User: The target is an SDR family NAD(P)-dependent oxidoreductase from Actinomycetes, possibly just one domain of it.

Target sequence: MSRQASTWIITAASKGFGRALAEAALAAGDDVVAAVRRPESVVDLVHAYSDHFAVETFDASDSAGAPGLVRRTVDRFGHLDVVVDNAGRAIIGAAATDVTEPKRCAGWCS

Starting minibinder: PRTVLLILPASYASVEPEVLRALVLLLRRRARPDARIVRLNSEEPPYGVGPPLTLERADVERDSRGRPRRVIFTVRDPRGRIETETVDLN

Here is the predicted structure of the unmutated complex.
């Protein structure tokens, strides 16, 4: 695990601003998990960035899937530093709190 | 050990590559060591995290040759309070 690189989750990262931000983070040497509806839309980034880029199939309206996404991100990269809610629902931010700081979230974040 | 949450308004869909690079630097900087996990537009108080941050604007300062030198980000918390953050590109 690397503690020098930041780890990102970016929703709606297949095109537009979210994709551009994902590419900028990867170019800066960070690790990115793209939460997208169609994983094939970012397969070129998987090939270009190898171990620094992961893709998750994720529907931004699906609150039930958010904790798993965060947990797998932390399992793979060791930490989660930035969540960019490009889909505007904020459900991944709440799941990130639950997974990364459970003692702070007990009874407060649910 | 905190996560920064940023909400991006739709008005930011088309930004320059230099602004994107500066935004990455800003968010990396805020993630360490003062990074916070925030809930945006929540009716419940955020616990263990700072206020949610919305990116309001980015202003590019350019040199005499038109090259970007600095980006000034304006962010808003959910109470409407405004912060500015500066990232040098030199």
């Amino acid at each position: 695990m690397s503690r020098q690189a930041s780890t990102w989750i970016i929703t709606a990262a297949s095109k537009g601003f979210g994709r551009a931000l994902a590419e900028a983070a990867l170019a800066a040497g960070d690790d990115v998990v793209a939460a997208v509806r169609r994983p094939e839309s970012v397969v070129d980034l998987v090939h270009a960035y190898s171990d620094h880029f992961a893709v998750e199939t994720f529907d931004a309206s699906d609150s039930a899937g958010a904790p798993g996404l965060v947990r797998r991100t932390v399992d793979r990269f060791g930490h989660l530093d930035v969540v960019v809610d490009n889909a505007g629902r904020a459900i991944i931010g709440a799941a990130a709190t639950d997974v990364t700081e459970p003692k702070r979230c007990a009874g407060w974040c649910s | 050990p905190r996560t920064v949450l940023l909400i991006l308004p739709a008005s930011y869909a088309s930004v320059e590559p230099e602004v994107l690079r500066a935004l990455v630097l800003l968010l990396r900087r805020r993630a360490r060591p003062d990074a916070r996990i925030v809930r945006l537009n929540s009716e419940e108080p955020p616990y263990g995290v700072g206020p949610p941050l919305t990116l309001e604007r980015a202003d590019v300062e350019r040199d005499s040759r038109g090259r970007p030198r600095r980006v000034i980000f304006t962010v808003r918390d959910p109470r409407g309070r405004i912060e500015t953050e500066t990232v040098d590109l030199n």

Model: The structures and outcomes that follow all come from computation, so they are plausible but untested.

User: What does R28L+I37D do to the binder?

Model: It is predicted to impair binding severely. Binder R28, on the first helix, forms a salt bridge with target D30, which leucine cannot make. I37D puts a charge on a loop that grazes target G93 and A96. The mutant has no reliable placement, and either edit could be responsible.

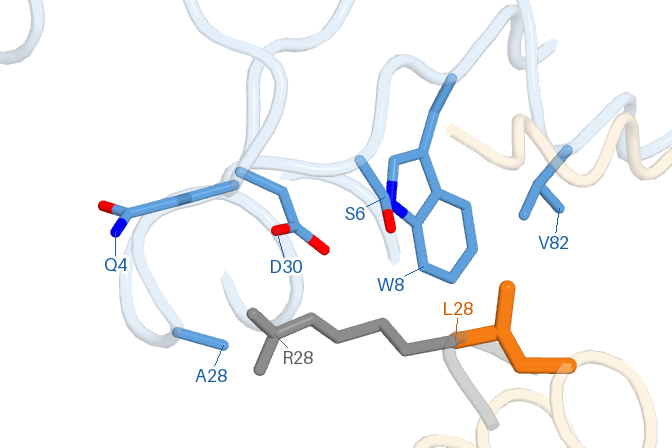
R28L, overlaid on the earlier pose near target W8 and D30, with the old side chain gray, the new one orange and target residues blue. Only one of the repeated predictions is pictured each time, with dashes for its possible hydrogen bonds; some don't hold up in repeat predictions, and the text doesn't count them.

User: And T3V+V24A, again from the start?

Model: A large predicted loss, with no dependable pose. Valine lacks the hydroxyl of binder T3, a loop residue that hydrogen bonds to the backbone of target L80. Binder V24 sits against target W8, A24 and A25, where alanine may leave a hollow.

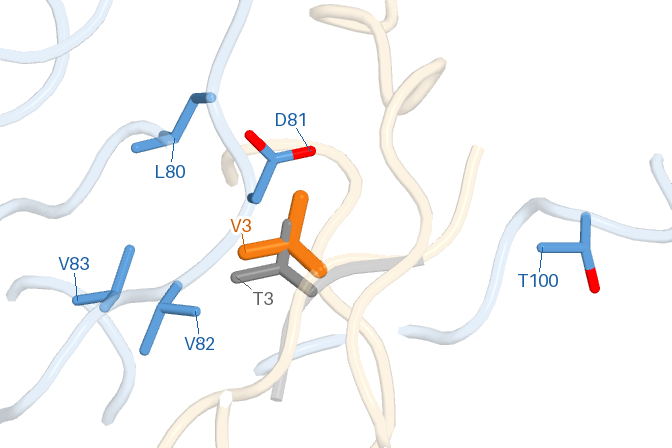
T3V beside target L80, D81 and V82.

User: What about L6Y+I7H+L27F?

Model: This mutant is predicted to impair binding. Binder L6, on the first strand, pairs its backbone with target V83 and D85, while I7 only brushes D85. Binder L27 rests on target W8 and V82. Aromatic rings might crowd these sites, but the new pose is too uncertain to tell.

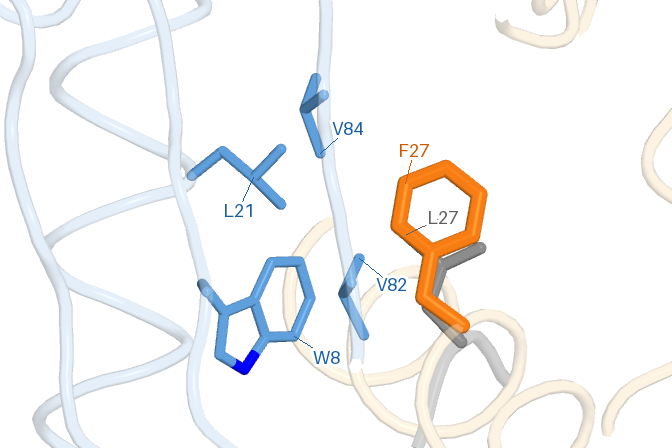
L27F among target W8, L21, V82 and V84.

User: How does L5E+I7L+V24Q fare?

Model: The predicted loss is large, and the binder finds no convincing position. I7L is conservative, but the other edits put polar groups on nonpolar contacts: binder L5 with target V83, and binder V24 with target W8, A24 and A25. Burying those groups could be costly.

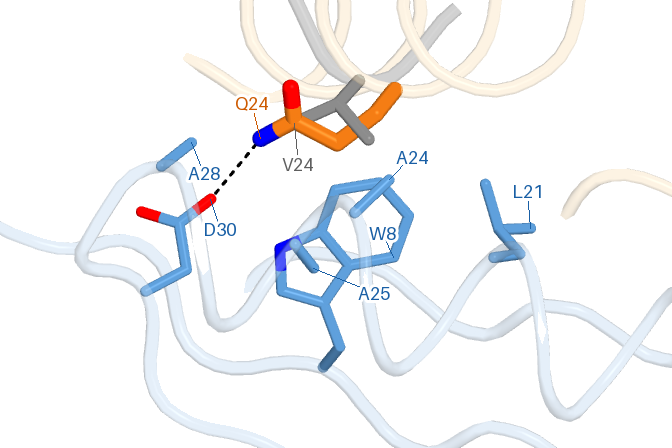
V24Q near target W8, A24 and A25.

User: What happens with T3P+R28P+Y47I?

Model: Predicted binding is about unchanged, so the start remains the running best. In a shifted pose, binder P3 touches target L80 and D81 but loses the hydrogen bond, and binder I47 has no lasting contact. Binder P28 trades the salt bridge for packing against target S6, W8 and V82, so that bridge appears dispensable here.

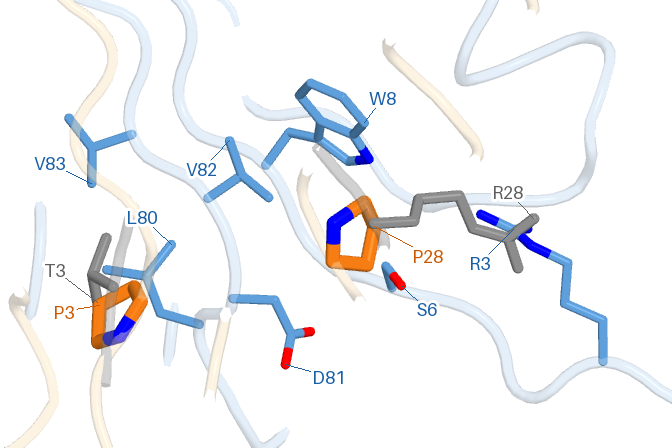
T3P and R28P with target S6, W8, L80, D81 and V82.

User: And L27Y+R28Y?

Model: Binding is predicted to suffer greatly, and no trustworthy pose emerges. The binder's helix originally meets target W8 and V82 through L27, and target D30 through R28. Adjacent tyrosines may be too bulky for that surface.

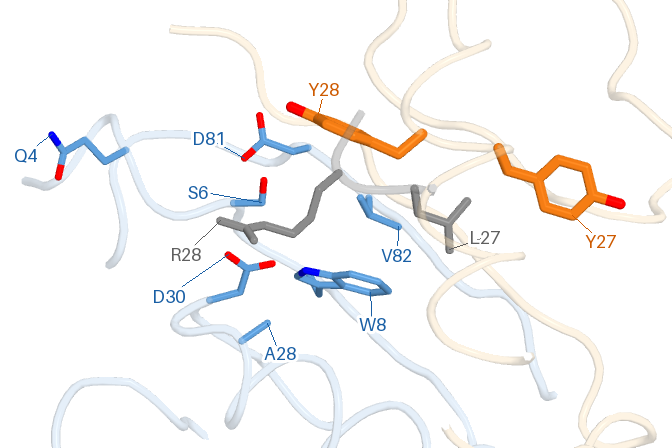
L27Y and R28Y, overlaid on the earlier pose near target W8, D30 and V82.

User: What does T3V+L20Y+R28K give?

Model: A predicted gain, making it the running best. Binder K28 keeps the salt bridge to target D30 and also reaches S6. Binder Y20 covers target F17, A20 and L21 as leucine did, and binder V3 stays against target L80, D81 and V82 without the hydrogen bond. The pose shifts, taking binder V15 off target F17. No edit can be credited alone, but tolerance of T3V here casts suspicion on V24A in the earlier pair.

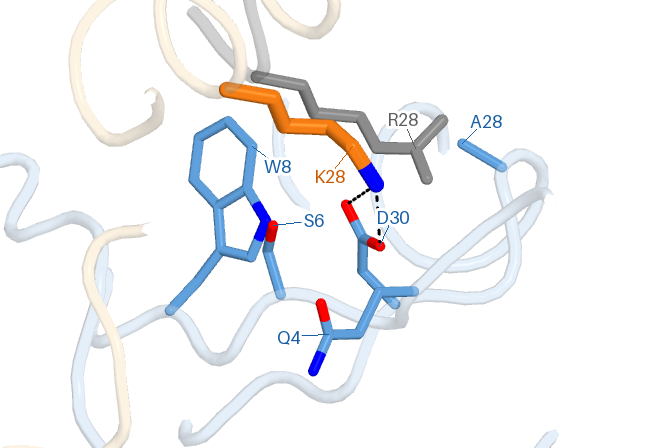
R28K near target S6, W8 and D30.

User: From there, what about L5H+Y20P+P78A?

Model: These are predicted to improve binding, and all are carried forward. Binder H5 retains leucine's contacts with target V83 and G93, adding A90 and a hydrogen bond to D85. Binder P20 keeps tyrosine's partners, and position 78 stays off the interface. As the pose adjusts, binder I7 meets target R89 and A90, and binder L8 gains a backbone hydrogen bond with target G88. This longer attachment along the strand may explain the gain.

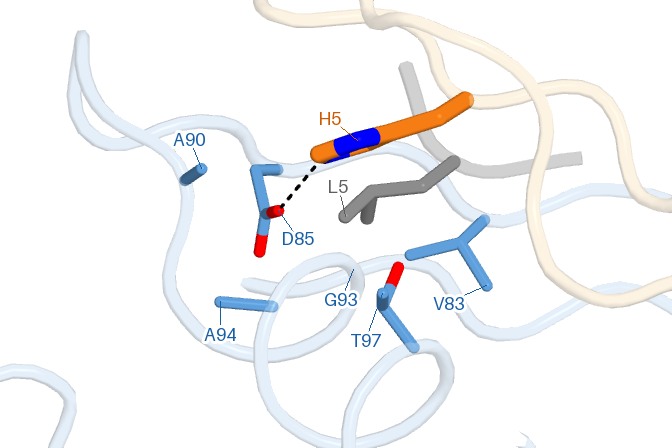
L5H with target V83, D85, A90 and G93.

User: How does A10P+S14N+Y47N compare?

Model: The prediction is essentially level, so the running best stands. Binder P10 settles against target A87, N14 touches target F17 as serine did, and N47 gives up a faint contact with target T100. Binder L8 gains a backbone bond to target A87 while I7 leaves target R89, changes that may cancel.

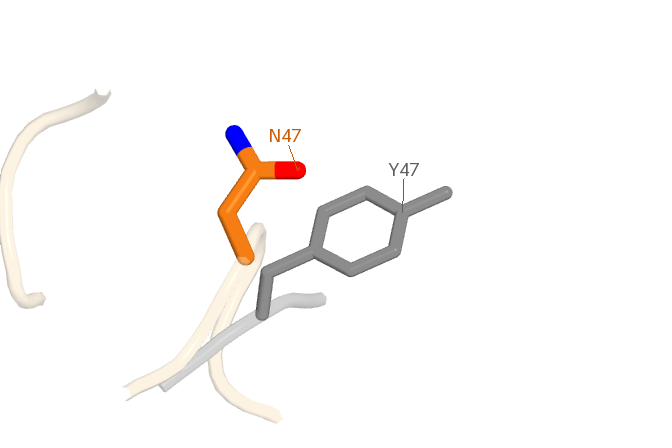
Y47N, with no target residue close enough to draw.

User: And L8Y+Y12R+E44D?

Model: A large loss is predicted. Binder L8 nestles against target F17, V84 and N86, with backbone bonds to D85 and G88, whereas tyrosine merely skims D85 in a different pose. Binder R12 loses the contact tyrosine had with target F17, and D44 loses a marginal one with target V99. Disrupting the nonpolar cluster around F17 is the likeliest cause.

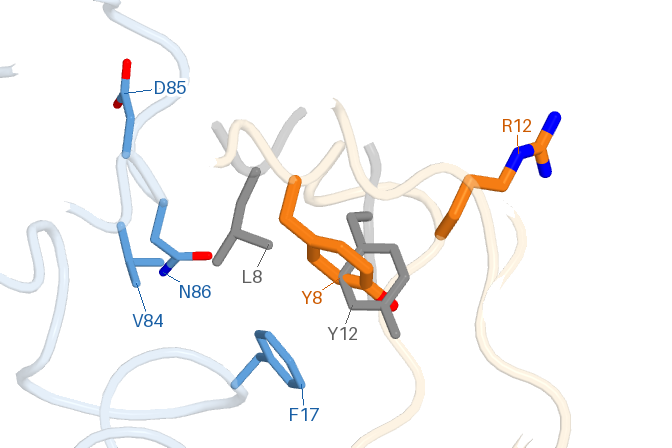
L8Y and Y12R near target F17, V84, D85 and N86.

User: What comes of V24F+R39L+V49N?

Model: They are predicted to impair binding. Binder F24 keeps valine's partners and adds target A28, but the pose moves, and binder H5 loses target V83 and D85. Binder N49 abandons valine's contact with target A96 and T97, while position 39 has no steady partner either way. The larger ring may displace the binder, though V49N could also contribute.

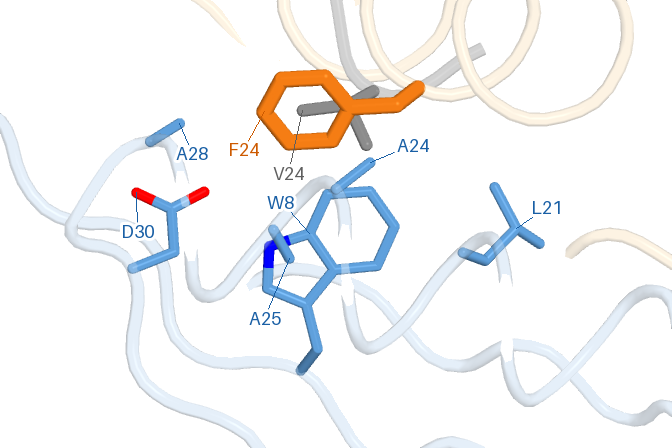
V24F against target W8, A24, A25 and A28.

User: What about Y12I+L23E?

Model: The result is a large predicted loss. Binder I12 still touches target F17, but E23 loses leucine's hold on target F17 and L21, and binder S14 slips off F17 as the pose shifts. A carboxylate probably suits this greasy patch poorly.

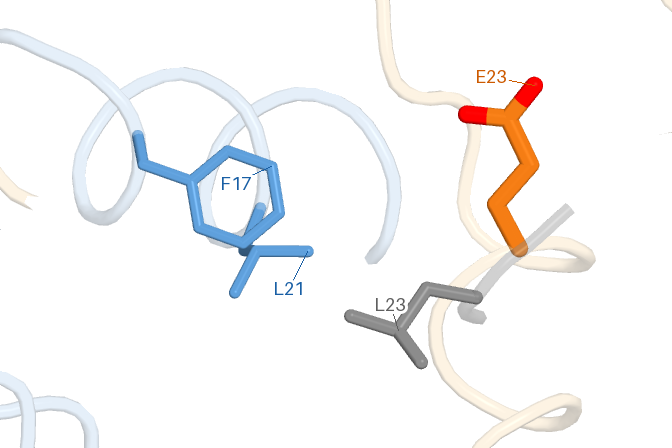
L23E beside target F17 and L21.

User: And L6Q+A31K?

Model: Predicted binding weakens. Binder L6 lies against target V84 and pairs with the backbone of V83 and D85; glutamine keeps none of this. Position 31 only swaps a glancing contact with target D81 for one with Q4. Binder V3 and H5 also lose contacts in the shifted pose, suggesting that leucine's side chain helps seat the strand.

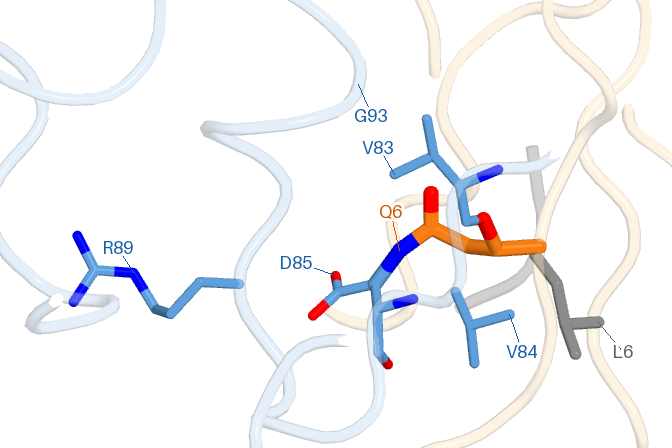
L6Q near target V83, V84 and D85.

User: How does V4W+L27I+R32Q do?

Model: It gives a predicted loss. Binder W4 preserves the backbone bonds to target D81 and V83, and position 32 has no stable contact before or after. Binder I27 keeps target W8 but loses V82, perhaps because isoleucine branches closer to the backbone. The pose shifts too, separating binder I7 from target R89 and binder K28 from target S6.

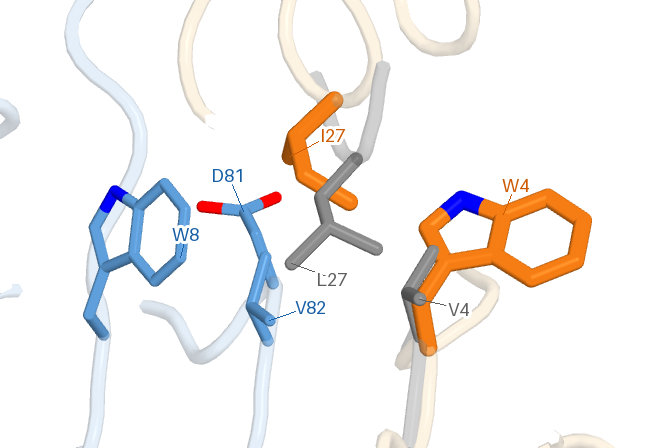
V4W and L27I with target W8, D81 and V82.

User: What about R2L+L27F+L40I?

Model: This combination is predicted to impair binding. Binder position 2 still just grazes target D81, position 40 stays clear, and F27 keeps target W8 and V82. In the adjusted pose, the binder's strand gains contacts with target V82 and A87, but H5 loses target V83, and I7 loses target R89 and A90. The ring may fit only by moving the binder.

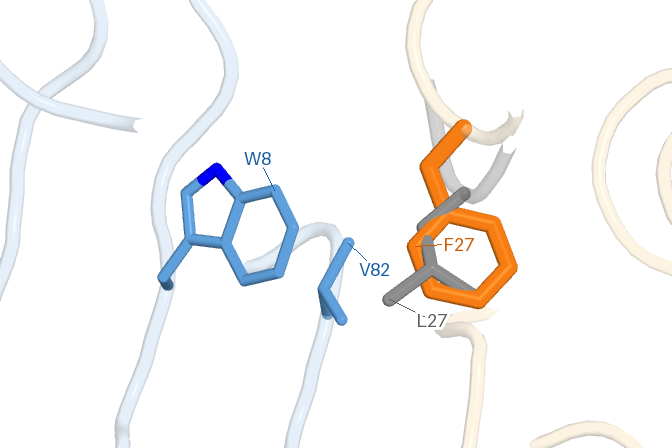
L27F against target W8 and V82.

User: What does Y12F+E44P do?

Model: Binding is predicted to improve, and this becomes the running best. Binder F12 stays on target F17, so tyrosine's hydroxyl seems unnecessary. Binder E44 only brushed target V99, whereas P44 lies against target W108, and proline rings often stack well on tryptophan. Binder R32 also gains a hydrogen bond to target Q4. The W108 contact is a plausible cause, though neither edit appears alone.

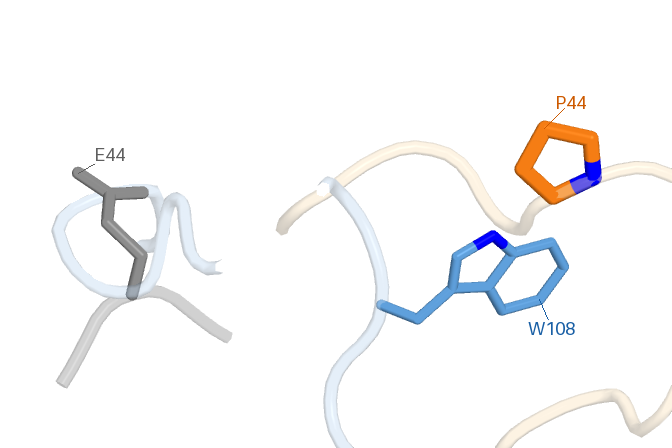
E44P beside target W108, with the old binder overlaid on the new pose.

User: And Y47N+V49P+E56L on top of that?

Model: There is no appreciable predicted change, so they are not kept. Binder N47 gives up tyrosine's contact with target W108, P49 keeps target T97 but not A96, and position 56 stays out of contact. Binder L8 gains a backbone bond to target A87, possibly offsetting these losses and others at binder I7 and R32.

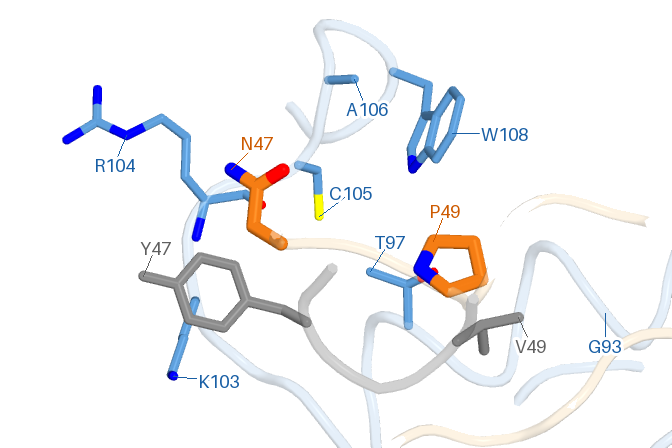
Y47N and V49P near target T97, R104 and W108.

User: What about S14N+P33E?

Model: Predicted binding holds roughly steady, and the running best stays. Binder N14 touches target F17 as serine does, and position 33 has no regular partner. Binder P20 loses target L21 and binder R32 loses its bond to target Q4, apparently at little cost.

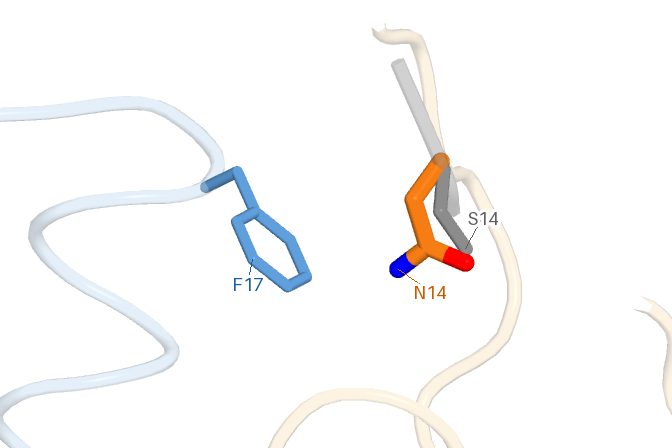
S14N next to target F17.

User: And L6M+L23F?

Model: The pair brings a predicted loss. Binder M6 keeps the backbone pairing but loses leucine's packing on target V84. Binder F23 still meets target F17 and L21, while P20 loses L21. New hydrogen bonds from binder K28 to target S6 and binder R36 to target H79 do not make up the difference, so leucine's shape may matter at one or both sites.

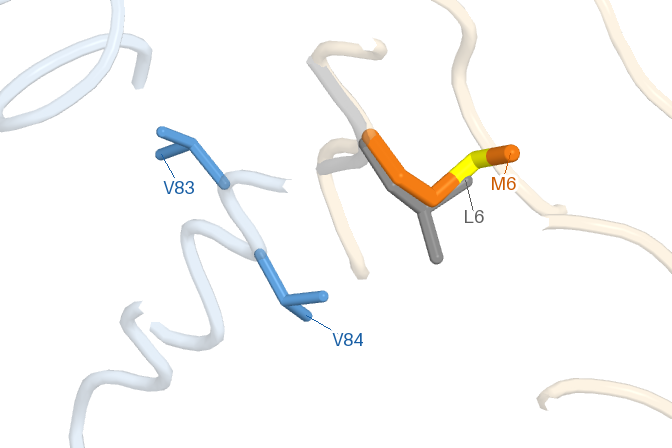
L6M beside target V83 and V84.

User: Which design comes out best overall?

Model: The one reached with Y12F+E44P. Relative to the start it carries T3V+L5H+Y12F+L20P+R28K+E44P+P78A, with a large predicted gain and a confidently modelled interface.

Final sequence: PRVVHLILPASFASVEPEVPRALVLLLKRRARPDARIVRLNSEPPPYGVGPPLTLERADVERDSRGRPRRVIFTVRDARGRIETETVDLN

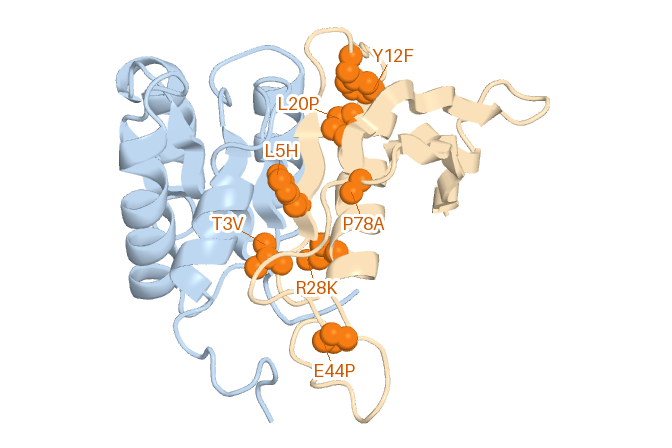
The final complex, with the target pale blue, the binder pale orange and side chains that differ from the start as orange spheres.

User: What does this target want from a binder?

Model: The predictions favor a strand whose backbone, at binder positions 4, 6 and 8, pairs with target D81, V83, D85 and G88. Leucine is preferred at 6 and 8, against target V84, and histidine at 5 can hydrogen bond to target D85.

They also favor a snug nonpolar helix face: binder L23 on target F17 and L21, binder V24 on target W8, A24 and A25, and binder L27 on target W8 and V82. Position 20 accepts leucine, tyrosine or proline. Lysine at 28 pairs with target D30, although one mutant manages without that bridge.

In the binder's loops, the favored design has phenylalanine at 12 against target F17 and proline at 44 against target W108. Positions 3, 14 and 47 are more forgiving.

The things to avoid are polar or charged groups on the nonpolar contacts, and changes of size or shape at binder positions 6, 8, 23, 24 and 27. Every mutant altering one of those gives a predicted loss, though always with several edits at once, so each individual preference remains an inference.